# Interface mutations in a minibinder against a bacterial nuclear transport factor 2 family protein

Target sequence: MGTQVDDEAQILRLDNEWNEAYRGHDRAPLAHILAEDFTGWTALNEPISKALLMINPSGHEVVKSVTFSEQLVRVFGDTGISRGRLRLGLEDGRIVIDQRFLRVWARRDGVWRAVSVAVTPVVA

Starting binder sequence: SLLATFKRLMDLVDNDTPINIPEQDYSNLPPNQQEYFRLLLEVIQKDQRRIAELRAAGGEGALAEAEELKDKIRKKIIFMRLFSGPKPGSPQ

Co-folded model of the target and the binder:
Amino acid sequence: MGTQVDDEAQILRLDNEWNEAYRGHDRAPLAHILAEDFTGWTALNEPISKALLMINPSGHEVVKSVTFSEQLVRVFGDTGISRGRLRLGLEDGRIVIDQRFLRVWARRDGVWRAVSVAVTPVVA
Amino acid sequence: SLLATFKRLMDLVDNDTPINIPEQDYSNLPPNQQEYFRLLLEVIQKDQRRIAELRAAGGEGALAEAEELKDKIRKKIIFMRLFSGPKPGSPQ
């Protein structure tokens, strides 16, 4: 399905959709981005599930700004990786989360979905 | 450890035990995350006082509101836990 350039572009689009899903209250877009068998690691070495990532926030932890940088995507047949830097900001503009990630993607039945993530914090 | 701090905080909330902010150890967070964590602890503490007020008032509506607020506190802790990490050279 498509060339390597097309697959890289699709993963990049899904990466951006994932990062944007942190904005506001609604995590529903993650339903089609994350595989049902998704599993990952937090910066505290805890397992991440799809269900955990899809919990909607409420109150002041609601993110108002999402900044994504340092993007790199590589595709190896039906497996892909992406990495980048994600900064999440509150309503007053303060950046309270600043982390780098590595995401693993799989194409199954012609559809790319994320199967894993690992994160590390960026410290100033 | 930060993970122990988050687990302890969740236990305090689940058991309706008022948090004591000075007793919470989050010194392993980077400075900007420490400031944010302190803010969230203050919000949680305020929310716990509101839960106690709602339960004292009683009635089906107030009790339901108290449970909704408790669930919102849990989500705040989950959010901090998802995105927090230790400063360089610190344990977890």
């Amino acid at each position: 399905m498509g060339t390597q350039v097309d697959d890289e572009a699709q993963i990049l689009r899904l990466d951006n959709e994932w990062n944007e899903a942190y904005r506001g209250h609604d995590r529903a877009p993650l339903a089609h981005i994350l595989a049902e068998d998704f599993t990952g690691w937090t910066a505290l070495n805890e397992p991440i599930s799809k269900a955990l990532l899809m919990i909607n926030p409420s109150g002041h932890e609601v993110v108002k700004s999402v900044t994504f940088s340092e993007q790199l995507v590589r595709v190896f047949g039906d497996t892909g990786i992406s990495r980048g830097r994600l900064r999440l900001g509150l309503e007053d503009g303060r950046i309270v989360i600043d982390q780098r990630f590595l995401r693993v993607w799989a194409r199954r039945d012609g559809v790319w979905r994320a199967v894993s993530v690992a994160v590390t914090p960026v410290v100033a | 450890s930060l993970l122990a701090t988050f687990k302890r905080l969740m236990d305090l909330v689940d058991n309706d035990t008022p948090i004591n902010i000075p007793e919470q150890d989050y010194s392993n967070l980077p400075p900007n995350q420490q400031e944010y964590f302190r803010l969230l602890l203050e919000v949680i503490q305020k929310d716990q006082r509101r839960i106690a007020e709602l339960r004292a008032a009683g009635g089906e509506g107030a009790l339901a509101e108290a449970e909704e607020l408790k669930d919102k506190i849990r989500k705040k802790i989950i959010f901090m836990r998802l995105f927090s990490g230790p400063k360089p050279g610190s344990p977890q």

The target is a bacterial nuclear transport factor 2 family protein, and the 92-residue binder meets it with three helices. Helix 1 rests on target Leu44 and Glu46. Helix 2 lies against target His60, Leu90 and Arg94 through Val96. Helix 3 reaches target Glu46, the stretch from Leu52 to Val63, and a patch formed by Tyr22, Leu88 and Ile97.

All structures and binding outcomes described here are computed predictions rather than measurements. Each design is compared with its parent, the best design so far. Mutations are always in the binder, and target residues are identified as such.

## Design 1: N32W

Asn32, in helix 2, hydrogen-bonds to the backbone of target Ile95. The N32W variant is expected to bind far less tightly than the parent. No reliable complex emerges, possibly because the bulky indole cannot fit where the small amide meets the target backbone.

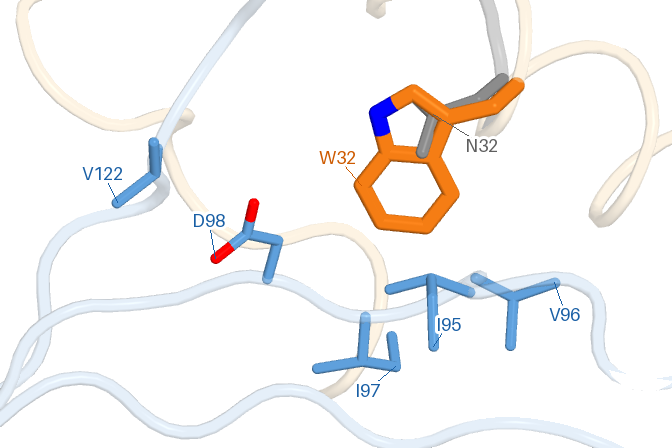
N32W laid onto the parent's pose near target Ile95, Val96 and Ile97, with the old side chain gray, the new one orange and target residues blue. Throughout, dashed lines are the polar contacts of just the one model drawn; the description keeps to bonds found in a majority of the models.

## Design 2: P30F/L40Y

Loop residue Pro30 touches target Val123, while Leu40 in helix 2 has no consistent partner. The prediction is that P30F/L40Y will lose affinity. The binder's placement becomes uncertain, which could reflect the loss of proline's rigidity or crowding by either aromatic ring.

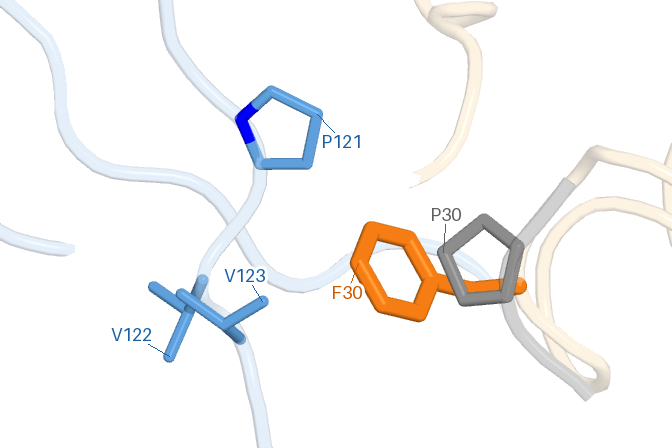
P30F beside target Pro121, Val122 and Val123.

## Design 3: K75Q/F83Y

In helix 3, Lys75 lies against target Ile55, and Phe83 against target Tyr22, Leu88 and Ile97. Applied to the parent, K75Q/F83Y is modelled as roughly binding-neutral and is not retained. Gln75 still touches target Ile55, while Tyr83 contacts target Tyr22 and makes a backbone hydrogen bond to target Gln99. Both replacements appear to preserve enough of the original packing.

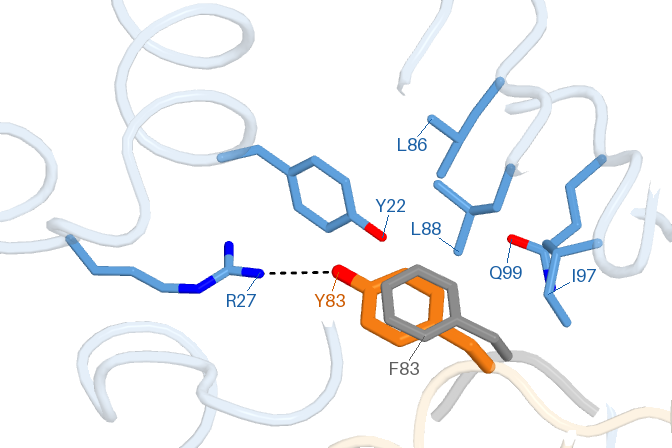
F83Y among target Tyr22, Leu88, Ile97 and Gln99.

## Design 4: L3A/L39Y

Leu3 in helix 1 contacts target Glu46, and Leu39 in helix 2 grazes target Arg94. The L3A/L39Y variant loses much of its predicted affinity. It has no well-defined binding mode, so lost packing at position 3 cannot be distinguished from excess bulk at position 39.

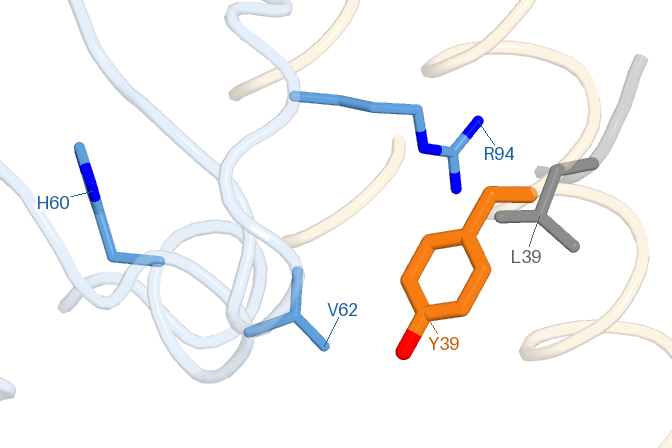
L39Y near target His60, Val62 and Arg94.

## Design 5: L40N/D47Y

Neither Leu40 nor Asp47, both in helix 2, touches the target consistently. L40N/D47Y yields a far tighter binder in the prediction and becomes the parent. Asn40 meets target Val62, while Tyr47 has no stable partner. Elsewhere, Lys76 gains a salt bridge to target Glu61. Removing Asp47 may ease repulsion from that glutamate, but neither mutation is tested alone.

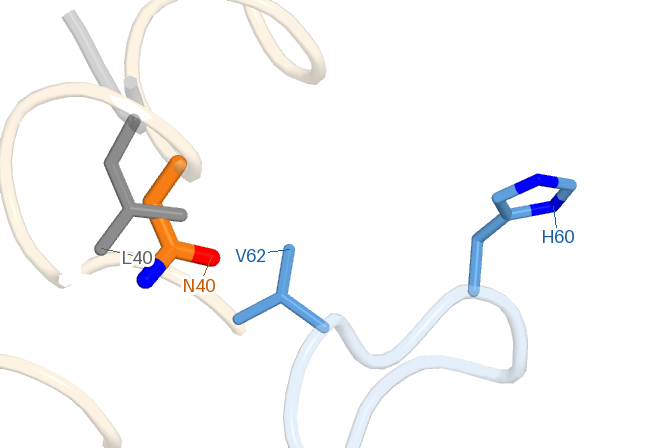
L40N beside target His60 and Val62.

## Design 6: N32W/Q92Y

Asn32 bonds to the backbone of target Ile95 and touches target Val96, while the terminal Gln92 bonds to the backbone of target Leu44. By computation, the N32W/Q92Y variant should bind far less tightly than the parent. The complex is again poorly defined, and Design 1 suggests that Trp32 alone could account for this.

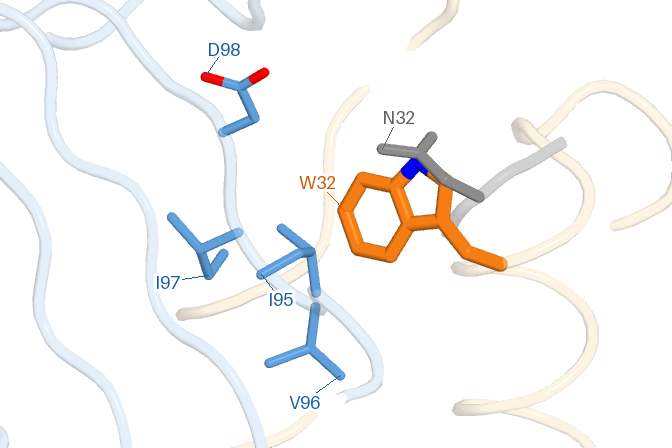
N32W beside target Ile95 through Asp98.

## Design 7: L39Q/R81K

Leu39 now rests on target Val62 and Leu90, and Arg81 in helix 3 forms a salt bridge with target Glu46. The L39Q/R81K variant is predicted to keep about the parent's affinity and is not carried forward. Both sets of contacts survive, probably because lysine preserves the charge and glutamine's methylenes can stand in for leucine.

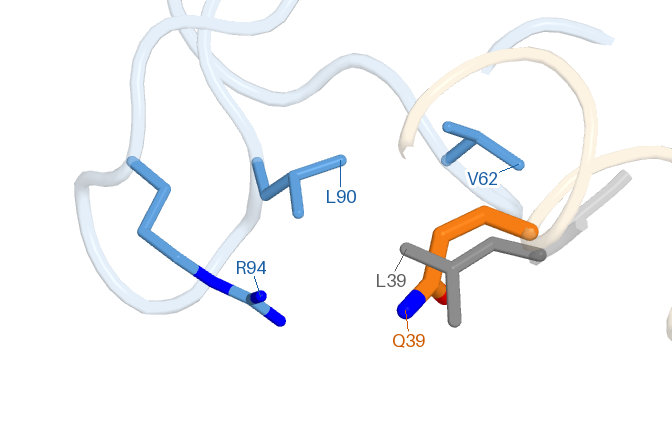
L39Q among target Val62, Leu90 and Arg94.

## Design 8: R81L

Leucine replaces the arginine that pairs with target Glu46. Applied to the parent, R81L disfavors predicted binding. Leu81 only brushes target Thr42 and Leu44, and Gln92 loses its hold on that target leucine. A hydrophobic side chain seems unable to compensate for the missing salt bridge.

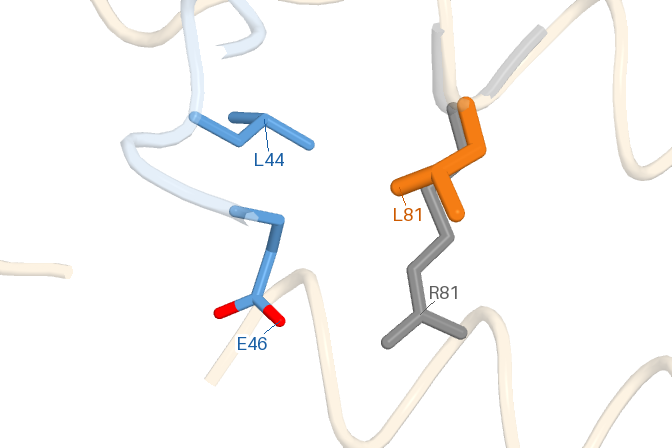
R81L near target Leu44 and Glu46.

## Design 9: R81A

Alanine removes both the charge and the long chain that Arg81 presents to target Glu46. The R81A variant of the binder loses modelled affinity. Ala81 hardly reaches the target, and new contacts elsewhere do not make up the difference. With the lysine and leucine variants, this points to a preference for positive charge here.

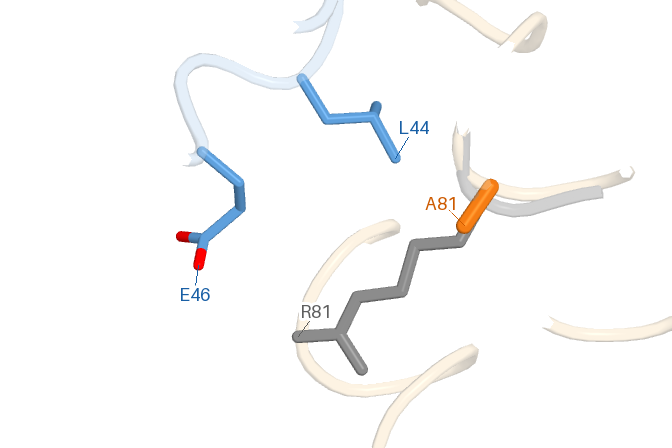
R81A near target Leu44 and Glu46.

## Design 10: N40L/Y47L

Asn40 touches target Val62, whereas Tyr47 has no persistent contact. N40L/Y47L is computed to yield a far looser binder. Neither leucine engages the target steadily, and Tyr36 also loses target Val62. The Asn40 and Tyr47 pair may help seat helix 2, although their separate contributions remain unresolved.

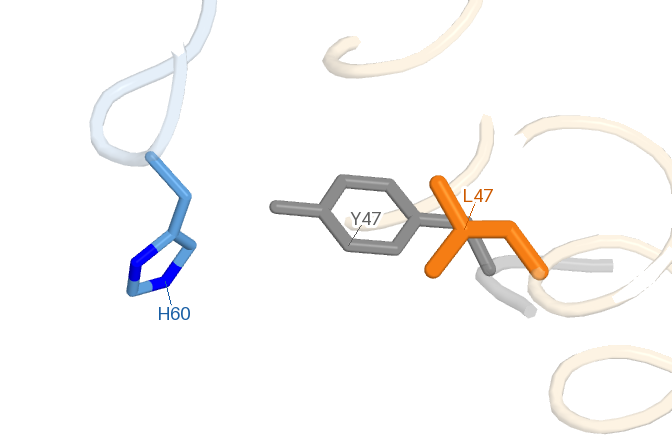
Y47L near target His60.

## Design 11: Y36L

Tyr36 in helix 2 lies across target Val62, Val63, Val96 and Ile97. The Y36L variant is expected to bind more tightly and becomes the parent. Leu36 keeps all of these partners except target Val63, and Lys72 gains a backbone hydrogen bond to target Ser58. Leucine may suit this aliphatic surface because it is smaller and has no hydroxyl to bury.

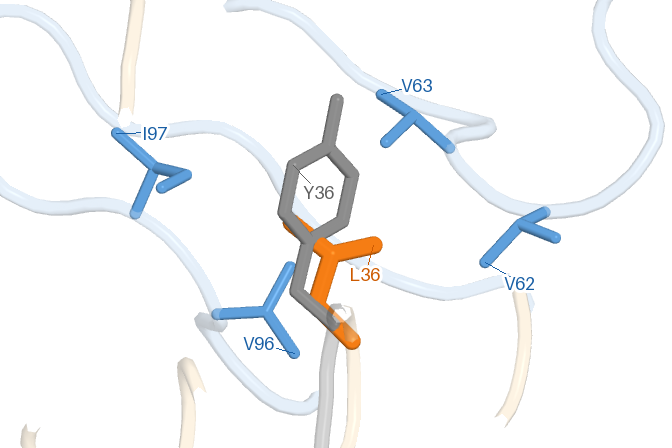
Y36L among target Val62, Val63, Val96 and Ile97.

## Design 12: K76M

Lys76 in helix 3 forms a salt bridge with target Glu61. The prediction is that K76M will lose a great deal of affinity. Met76 settles against target His60 instead, and both Leu36 and Leu39 lose target Val62. Methionine is similar in length but uncharged, which suggests that the charge pair helps hold this target loop against the binder.

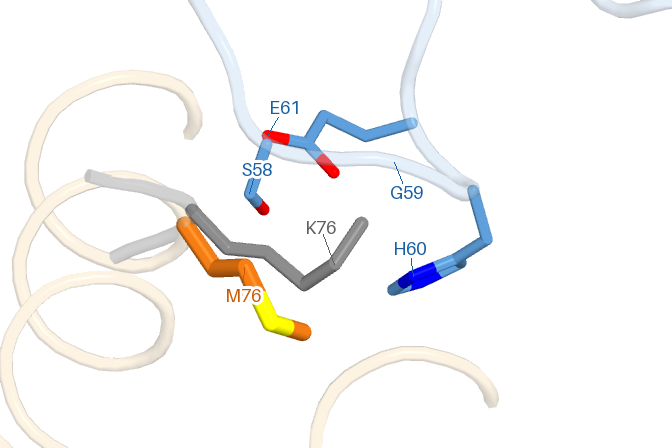
K76M beside target Ser58 through Glu61.

## Design 13: L39I/V43A

In helix 2, Leu39 contacts target Val62 and Leu90, and Val43 contacts target Glu61. Applied to the parent, L39I/V43A strongly disfavors modelled binding. Ile39 only skims target His60 and Arg94, and Ala43 scarcely reaches target His60. Branching nearer the backbone at one position, a shorter chain at the other, or both may loosen the packing.

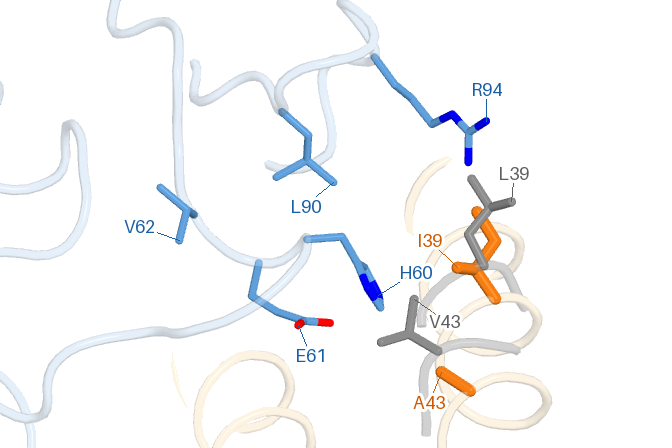
L39I/V43A near target His60, Glu61, Val62, Leu90 and Arg94.

## Design 14: F83H/G85S

Phe83 sits among target Tyr22, Leu86, Leu88 and Ile97, with a backbone hydrogen bond to target Gln99. Gly85, in the following loop, lightly touches target Ala43 and Leu44. The F83H/G85S variant gains predicted affinity and becomes the parent. His83 keeps the backbone bond and adds hydrogen bonds to target Tyr22 and Gln99, while Ser85 meets target Pro121. Either the polar ring or the added loop contact could explain the gain.

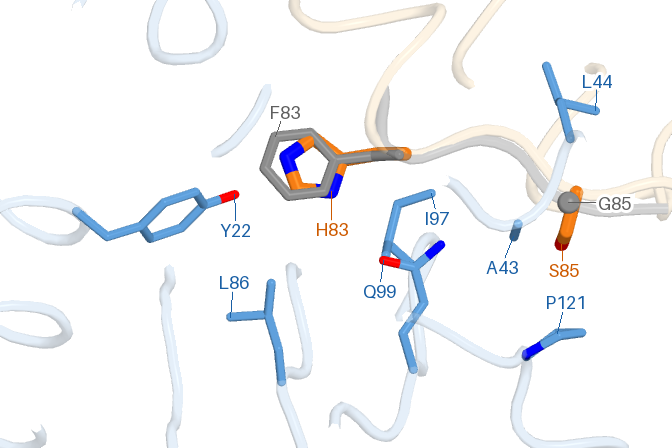
F83H/G85S with target Tyr22, Leu44, Ile97, Gln99 and Pro121.

## Design 15: F79G/H83P

Phe79 in helix 3 covers target Pro57, Gly59, Val63 and Leu88, and His83 bonds to target Tyr22 and Gln99. F79G/H83P is predicted to yield a far looser binder. No dependable placement is found. The mutations remove two interface rings and introduce residues that tend to destabilize helices, so both packing and fold may suffer.

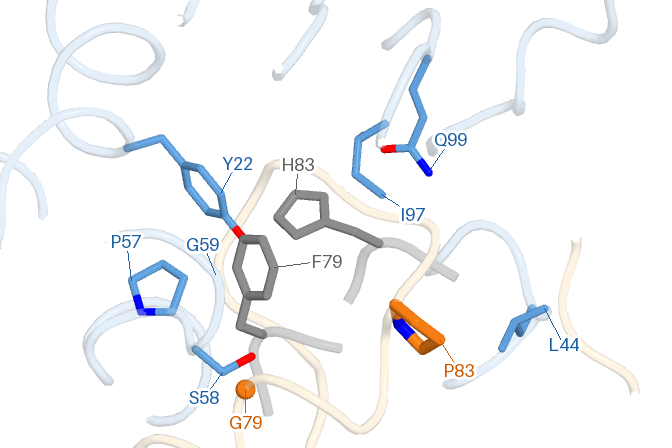
F79G/H83P near target Tyr22, Pro57, Gly59, Ile97 and Gln99.

## Design 16: L39Y/K72Y

Leu39 rests on target Val62 and Leu90, while Lys72 in helix 3 has only marginal contact with target Ser58 and Glu61. The L39Y/K72Y variant is expected to bind far less tightly than the parent. Its position on the target is unresolved, as in Design 4. Their shared Tyr39 may be too bulky, though it is never tested alone.

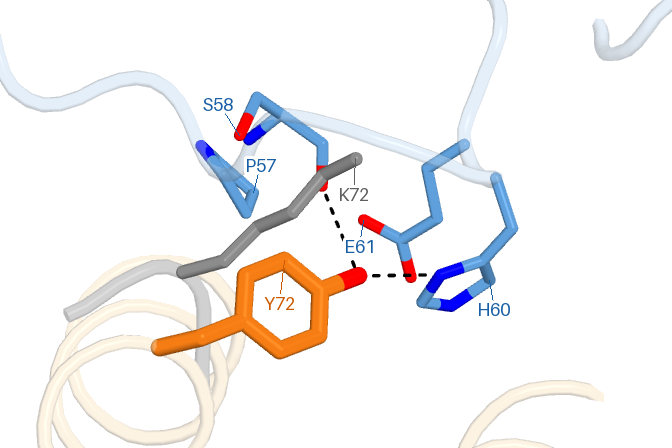
K72Y near target Pro57, Ser58, His60 and Glu61.

## Design 17: Q33E/H83F

Gln33 in helix 2 touches target Ile97, and His83 hydrogen-bonds to target Tyr22 and Gln99. The prediction is that Q33E/H83F will roughly keep the parent's affinity, and the parent stays unchanged. Glu33 retains its contact. Phe83 lies against target Tyr22 and Leu86, while Ser85 picks up a hydrogen bond to target Gln99. Histidine's side-chain bonds therefore appear replaceable in this setting.

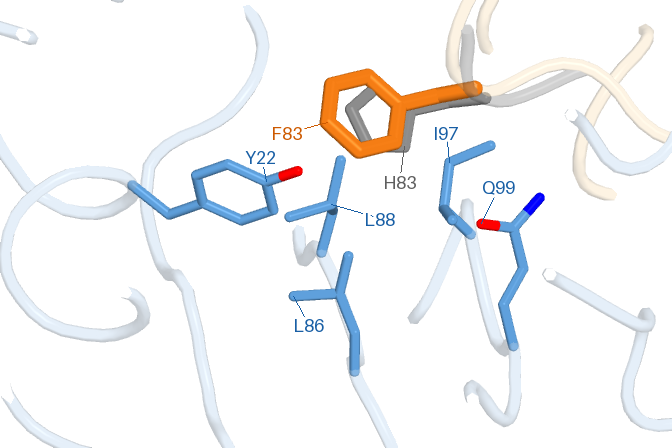
H83F among target Tyr22, Leu86, Leu88, Ile97 and Gln99.

## Design 18: H83L

Leucine replaces the ring that contacts target Tyr22, Ile97 and Gln99. Applied to the parent, H83L strongly disfavors computed binding. Leu83 keeps the packing partners and backbone bond but cannot form side-chain hydrogen bonds. Phenylalanine also lacks those bonds and is tolerated, so the loss of a flat aromatic ring is the likelier cause.

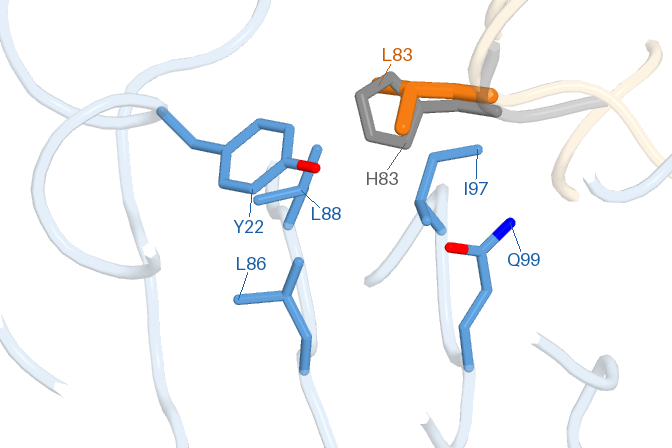
H83L among target Tyr22, Leu86, Leu88, Ile97 and Gln99.

## Final design: Y36L/L40N/D47Y/F83H/G85S

Design 14 is the best overall. Its interface is modelled with confidence, and it is predicted to bind far more tightly than the starting binder.

Final binder sequence: SLLATFKRLMDLVDNDTPINIPEQDYSNLPPNQQELFRLNLEVIQKYQRRIAELRAAGGEGALAEAEELKDKIRKKIIFMRLHSSPKPGSPQ

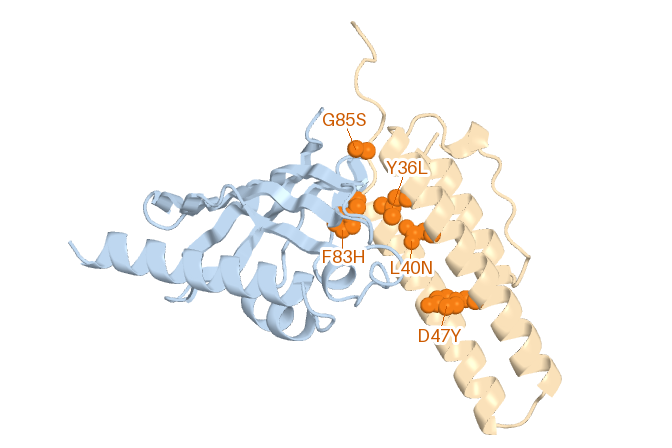
The whole final complex, with the target pale blue, the binder pale orange and side chains that differ from the start as orange spheres.

## What the predictions favor

On helix 3, the predictions favor positive charges facing the target's glutamates: lysine at 76 for target Glu61, and arginine or lysine at 81 for target Glu46. Position 83 suits an aromatic ring against target Tyr22, with histidine and phenylalanine both accepted alongside Ser85. Phe79 makes broad contacts and appears worth keeping, although its contribution is not isolated.

On helix 2, they favor moderately sized side chains: Asn32 against the backbone of target Ile95, Leu36 on target Val62, Val96 and Ile97, and leucine or glutamine at 39 alongside Val43. Asn40 and Tyr47 are favored as a pair.

The predictions disfavor tryptophan at 32, nonpolar replacements at 76 or 81, and leucine at 83. Paired mutations also argue, less directly, against tyrosine at 39, isoleucine at 39 with alanine at 43, and glycine with proline on the binding face of helix 3.